A phenylalanine on a helix near the target's N terminus marked the site, surrounded by leucines and bordered by acidic side chains. The target was the formate dehydrogenase F4B subunit from Hyphomicrobiales, and the binder was a 123-residue nanobody. All structures and binding effects described here were computed, not measured.

Target sequence: MSSDDAEADAFLAFVERIASFDTRLSQLQAAILAAAHLDLAHDTRSFANKLGVSHALVLRELTELEMLGDLLAITRRDARTLRTHYELTADGKRLLTGPSEA

Starting nanobody: ELQLVESGGGLVQAGGSLTVSCAASGFLASRLDKGWSRQAPGKERELVAAITTGGSTKYADTVKGRFTISRDNAKNTLYLQMNSLKPEDTAMYYCAASFPFGPGRLSDNFDYWGQGTQVTVSG

Structure prediction before any mutation:
Amino acid sequence: MSSDDAEADAFLAFVERIASFDTRLSQLQAAILAAAHLDLAHDTRSFANKLGVSHALVLRELTELEMLGDLLAITRRDARTLRTHYELTADGKRLLTGPSEA
Amino acid sequence: ELQLVESGGGLVQAGGSLTVSCAASGFLASRLDKGWSRQAPGKERELVAAITTGGSTKYADTVKGRFTISRDNAKNTLYLQMNSLKPEDTAMYYCAASFPFGPGRLSDNFDYWGQGTQVTVSG
């Protein structure tokens, strides 16, 4: 059974987890990773629309997130719209699932 | 998508009362801290009131005792009851929301903003 409440609860739980694991990340950067993990958004425009934030802000936060580490990889950029597509790396996926598994 | 839509603004006489409302809809609507900020002509935007998902509130000193923030979780609606209105309360009033994380809760550092509703106090 899925609902908007369950999706929102899962998303916020992952944002909180990510922010606690890596304090270098802004809340919006943690939200970008969480949304990618949960298949809520895999590009800057879809994320901006889903979260109700400006596309320009998302682009800036994504750039900073890309520079911080190997958690997220850019897969395509649309030169006309600046829409930037991305996916979690293996390291990004491991961060979101916790350290308990080897 | 998260959407915040204000309503209830208008013209009111000094000393009067007005309620503005904010309908929240979309992905995170029921899970965010919410608040009201205002911007008068020629001034910077300022926090008016904020409320957490759990109901804890904060008010600007300039409105304490006159304004009441509340939320109706069943309707997903935020309210600001404004009493004893003064000409100085004239402003565009914005509904706003933020993640319920971090040290800046109940501040004017909101992540989401509505388009605003105008309140004009004459007299």

Numbering runs sequentially along each chain, without an antibody scheme. At the start, the binder's CDR1 loop presented Phe27, Leu28 and Arg31 to the helix bearing target Phe11. CDR3 placed Phe99 and Phe101 against target Leu12 and Gln27, and Tyr112 against target Leu51, Gly52 and Val53.

The first design carried Phe27→Tyr + Ser30→Phe in CDR1. Phe27 had rested against target Glu7, Ala8, Phe11, Leu40 and Lys50, while Ser30 grazed target Asp5. The modeled complex suggested that the pair loosened binding relative to the start. No reliable pose emerged, so contacts could not explain the loss.

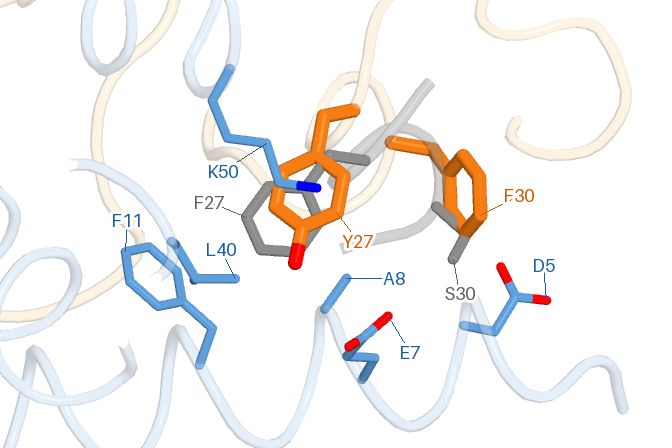
Phe27→Tyr + Ser30→Phe, with old side chains gray, new ones orange, and target Asp5, Glu7, Ala8, Phe11, Leu40 and Lys50 blue. These views use one predicted model apiece and draw its polar contacts as dashes; only those that persist from model to model count as bonds in the text.

Phe27→Gly + Arg31→Tyr removed that same ring, along with an arginine that lay against target Leu12 and formed salt bridges with Asp5 and Asp9. Carrying both, the binder was predicted to bind less well than the start. Its placement was uncertain, and lost packing, lost charge pairing or both could have been responsible.

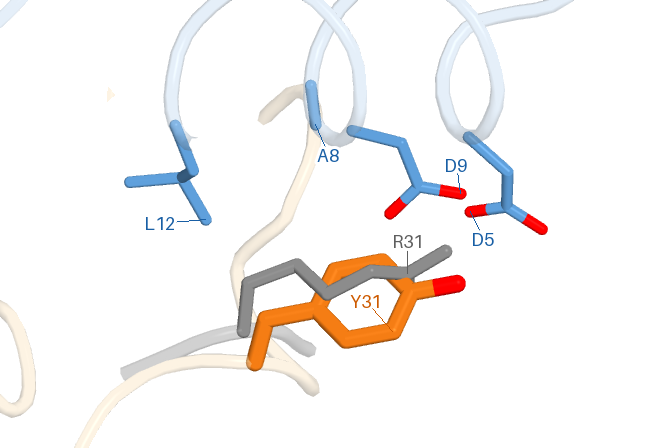
Arg31→Tyr, laid onto the earlier design's pose, with target Asp5, Ala8, Asp9 and Leu12.

Asp111→Phe replaced a CDR3 residue that only brushed target Val53. All told, this variant was computed to bind far more strongly than the start, and it was carried forward. The new ring packed against target Leu28, Leu51 and Val53, a nonpolar patch that probably suited it much better than a carboxylate. Binder Asn109 also gained a hydrogen bond to target Gln27, while Phe27 lost target Leu40 and Phe99 lost target Leu51.

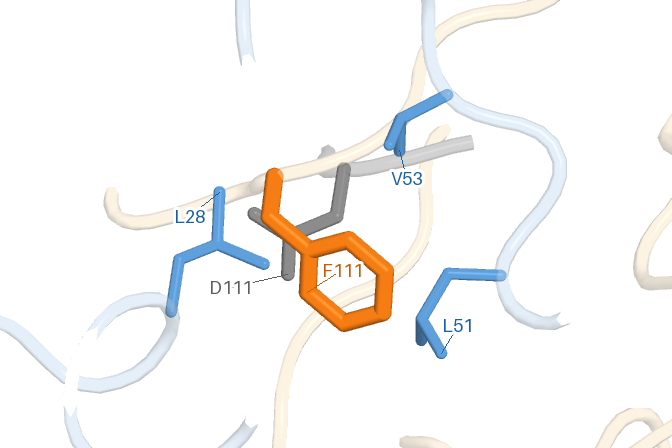
Asp111→Phe with target Leu28, Leu51 and Val53.

Asn109→Arg altered the CDR3 residue now hydrogen-bonded to target Gln27. Its predicted effect, judged against the best design so far, was about neutral, and it was not kept. Arginine bonded to the same glutamine, suggesting that either polar side chain could serve, although binder Phe27 lost a contact with target Leu51.

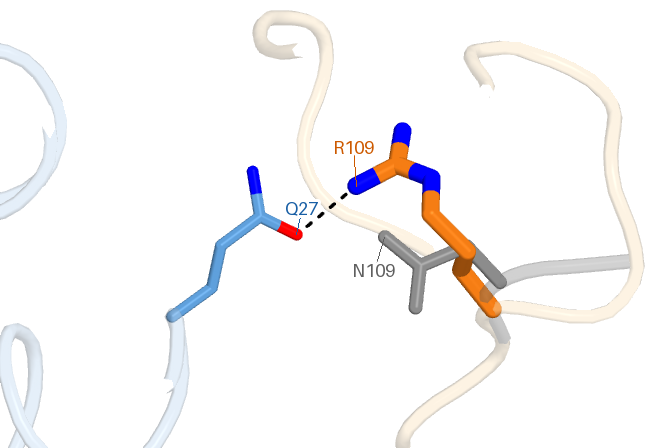
Asn109→Arg with target Gln27.

Pro100→Leu changed a CDR3 proline in marginal contact with target Leu12. In the predictions, this binder fell far short of the best design so far. It had no dependable pose. Because proline restricts the backbone, it may have held the neighboring Phe99 and Phe101 in position.

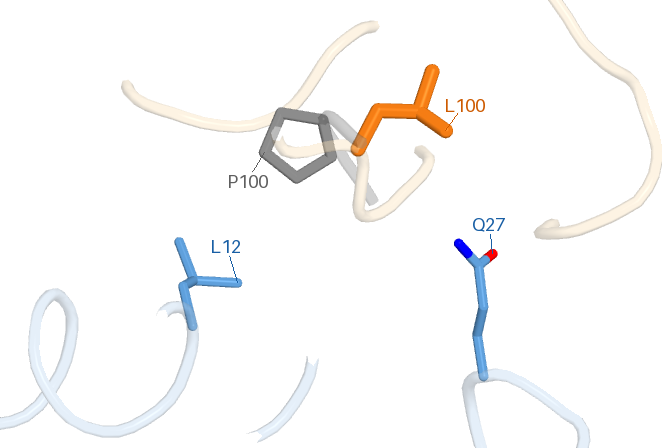
Pro100→Leu, laid onto the earlier design's pose, with target Leu12 and Gln27.

Phe27→His + Phe99→Val exchanged the CDR1 ring beside target Phe11 and a CDR3 ring touching target Leu12, Val15 and Gln27. The pair was expected to lower affinity sharply compared with the best design so far. The complex could not be modeled confidently. Both substitutions reduced hydrophobic surface, but their effects could not be separated.

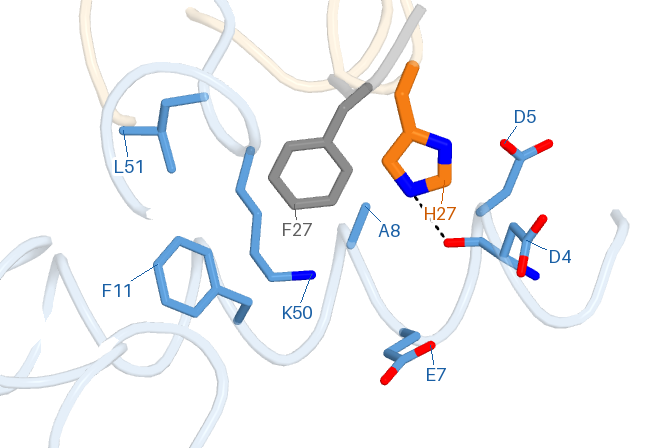
Phe27→His with nearby target residues, including Glu7, Ala8, Phe11, Lys50 and Leu51.

Phe101→Leu + Pro103→Gly lay within CDR3. Phe101 had packed against target Val15 and Glu16 and made a backbone hydrogen bond to Gln27, whereas Pro103 had no lasting contact. Modeling suggested much looser binding than for the best design so far. Leu101 merely grazed target Gln27, and binder Asn109 lost its bond there, although Phe99 gained target Phe11 and Ala31. A smaller side chain and a more flexible loop may both have contributed.

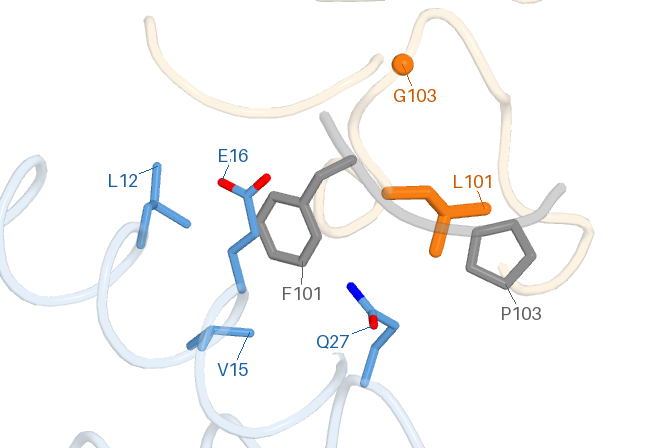
Phe101→Leu + Pro103→Gly with target Leu12, Val15, Glu16 and Gln27.

Asp33→Asn + Tyr112→Ser combined a CDR1 position lacking steady contact with a CDR3 tyrosine resting on target Gly52. With these, the binder was improved in predicted binding over the best design so far, and both were kept. Ser112 hydrogen-bonded to the backbone of target Gly52, while Asn33 still made no steady contact. Binder Phe99 gained target Ala31, and Asn109 lost its bond to target Gln27. A small hydroxyl side chain plausibly suited the exposed backbone, though removing the charge at position 33 may also have helped.

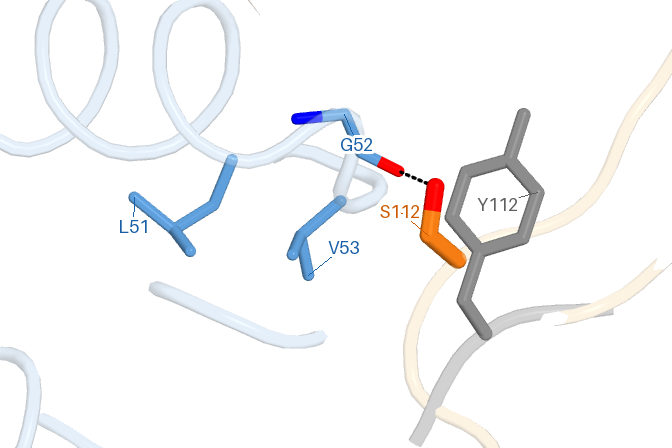
Tyr112→Ser with target Leu51, Gly52 and Val53.

Arg31→Thr + Phe101→Ser replaced the partner of target Asp5 and Asp9 and the ring covering target Val15 and Glu16. Overall, the variant was computed to bind far more weakly than the best design so far. No trustworthy pose was found, but neither small, neutral residue seemed likely to reproduce the old interactions.

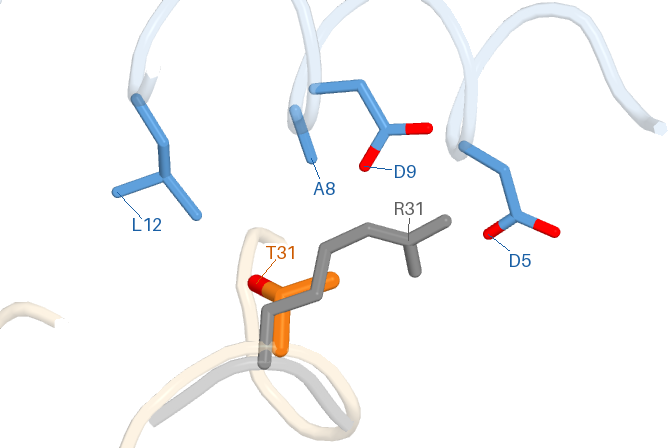
Arg31→Thr with target Asp5, Ala8, Asp9 and Leu12.

Phe101→Ser then appeared alone, again removing the ring from target Val15 and Glu16. Its modeled effect, against the best design so far, was a reduction in binding. Serine only skimmed target Gln27, and binder Pro100 lost its packing on target Leu12. The drop was smaller than with Arg31→Thr included, implying that both the ring and the arginine contributed.

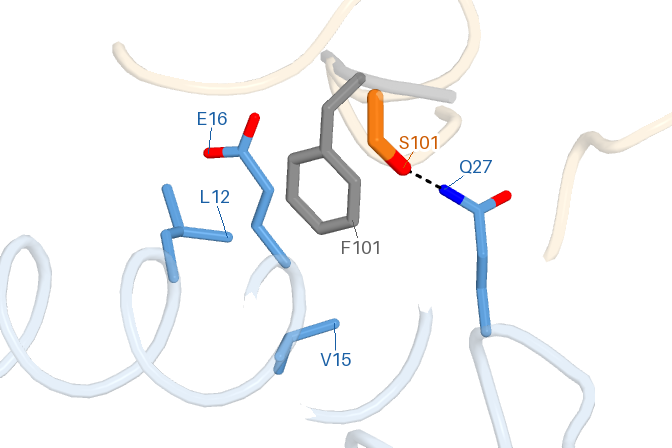
Phe101→Ser with target Leu12, Val15, Glu16 and Gln27.

Gly102→Pro + Pro103→Ser shifted a proline one step along CDR3. Gly102 had lightly touched target Gln27, and Pro103 had no steady partner. This binder was predicted to outperform the best design so far, and the pair was retained. Neither new residue held a target contact, although binder Phe27 regained target Leu40. Direct contacts explained little, and a more favorable loop shape was one possibility.

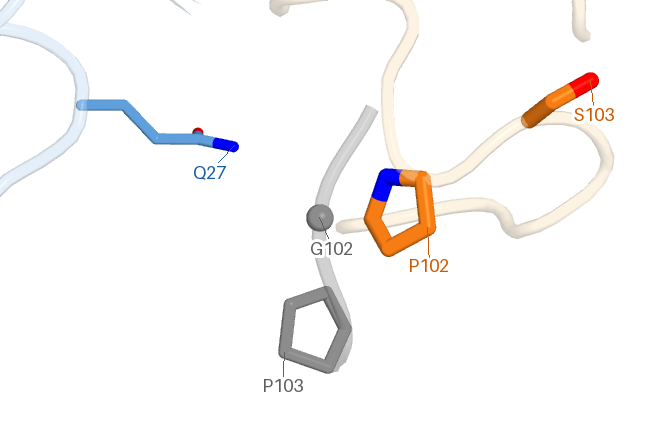
Gly102→Pro + Pro103→Ser with target Gln27.

Leu32→His + Phe101→Gly changed a CDR1 residue without steady contact and the ring now lying on target Val15, Glu16 and Gln27. In silico, affinity fell far below that of the best design so far. Gly101 scarcely reached target Glu16 and Gln27, while His32 hydrogen-bonded to the backbone of target Leu51. Among other shifts, binder Ser30 bonded to target Asp5, and framework Leu2 lost its backbone bond to target Lys50. The new bonds apparently could not make up for what was lost.

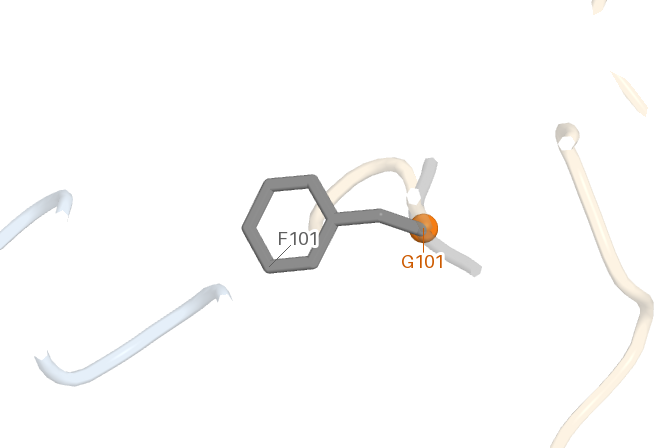
Phe101→Gly, with the old binder laid onto the new pose and no target residue close enough to draw.

Leu28→Phe + Phe101→Lys enlarged the CDR1 leucine nestled against target Ala8, Phe11 and Leu12, and put a charge in place of the ring on target Val15. The model pointed to much looser binding than for the best design so far. With no reliable pose, crowding in CDR1 and lost packing in CDR3 remained conjectures.

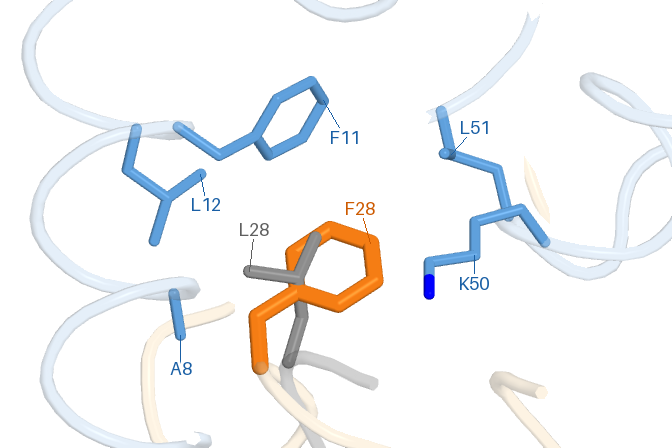
Binder Leu28→Phe with target Ala8, Phe11, Leu12, Lys50 and Leu51.

Phe27→Gln + Arg31→Asn substituted neutral amides for the ring beside target Phe11 and the arginine paired with target Asp5 and Asp9. Carrying them, the binder was severely impaired in predicted binding relative to the best design so far. Its pose was unresolved, but amides would presumably supply neither aromatic packing nor salt bridges.

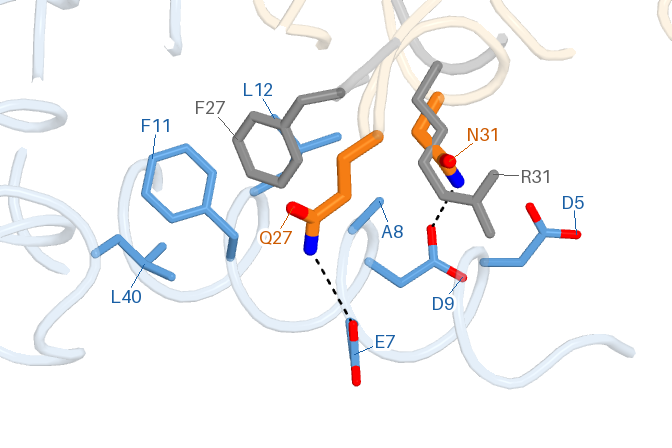
Phe27→Gln + Arg31→Asn with target Asp5, Glu7, Ala8, Asp9, Phe11, Leu12 and Leu40.

Phe111→Leu trimmed the CDR3 side chain spanning target Leu51 and Val53. The variant was computed to bind more weakly than the best design so far. Leucine packed only against Val53, and binder Arg31 lost contact with target Ala8. The patch seemed to need reach as well as hydrophobicity.

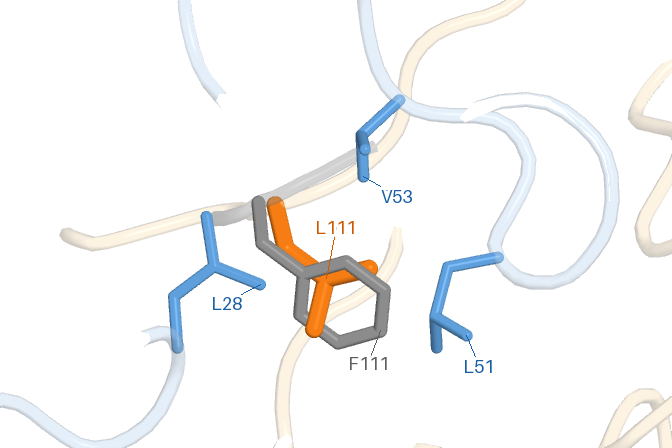
Phe111→Leu with target Leu28, Leu51 and Val53.

Phe27→Tyr added a hydroxyl to the CDR1 ring contacting target Glu7, Ala8, Phe11, Leu40, Lys50 and Leu51. The predicted effect, judged against the best design so far, was weaker binding. Tyrosine lost Glu7 and Leu40 but kept the rest, perhaps because its polar tip fitted poorly near the leucine.

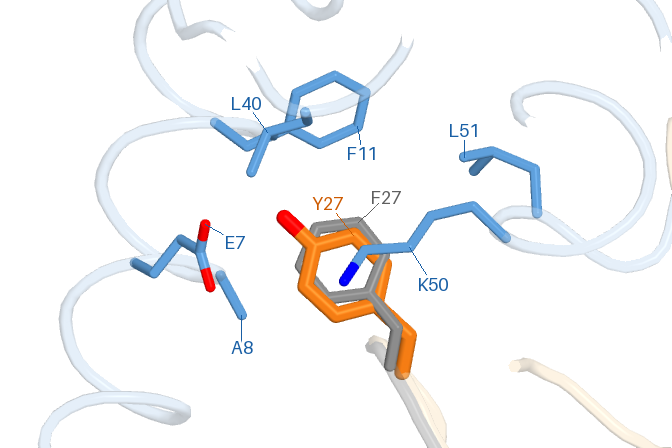
Phe27→Tyr with target Glu7, Ala8, Phe11, Leu40, Lys50 and Leu51.

The best design overall carried Asp33→Asn + Gly102→Pro + Pro103→Ser + Asp111→Phe + Tyr112→Ser. Its interface was modeled with confidence, and its predicted binding was far better than that of the start.

Final sequence: ELQLVESGGGLVQAGGSLTVSCAASGFLASRLNKGWSRQAPGKERELVAAITTGGSTKYADTVKGRFTISRDNAKNTLYLQMNSLKPEDTAMYYCAASFPFPSGRLSDNFFSWGQGTQVTVSG

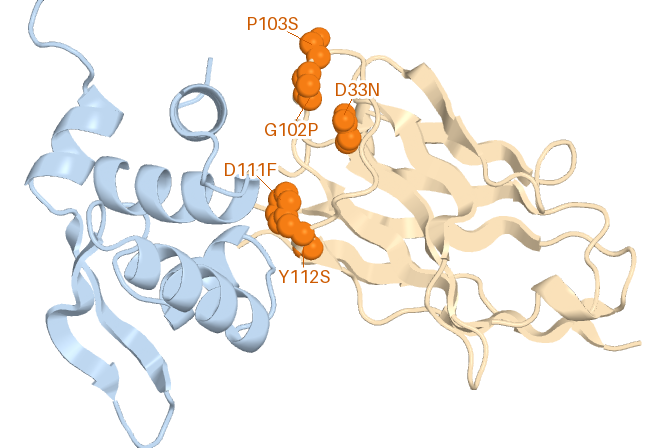
The whole final complex, with the target pale blue, the binder pale orange, and side chains that differ from the start as orange spheres.

The predictions favored a binder with phenylalanine at position 27 beside target Phe11, at 101 over target Val15 and Glu16, and at 111 across target Leu51 and Val53. They also favored Arg31 opposite target Asp5 and Asp9, and proline at 100. Binder Leu28 and Phe99 completed the nonpolar cover around target Leu12, though neither was varied alone. Ser112, bonded to the backbone of target Gly52, was favored together with Asn33, as was Pro102 with Ser103, while position 109 accepted asparagine or arginine. The changes to avoid, by these predictions, were shrinking the phenylalanines or making them polar, removing the positive charge at 31, and exchanging Pro100 for leucine.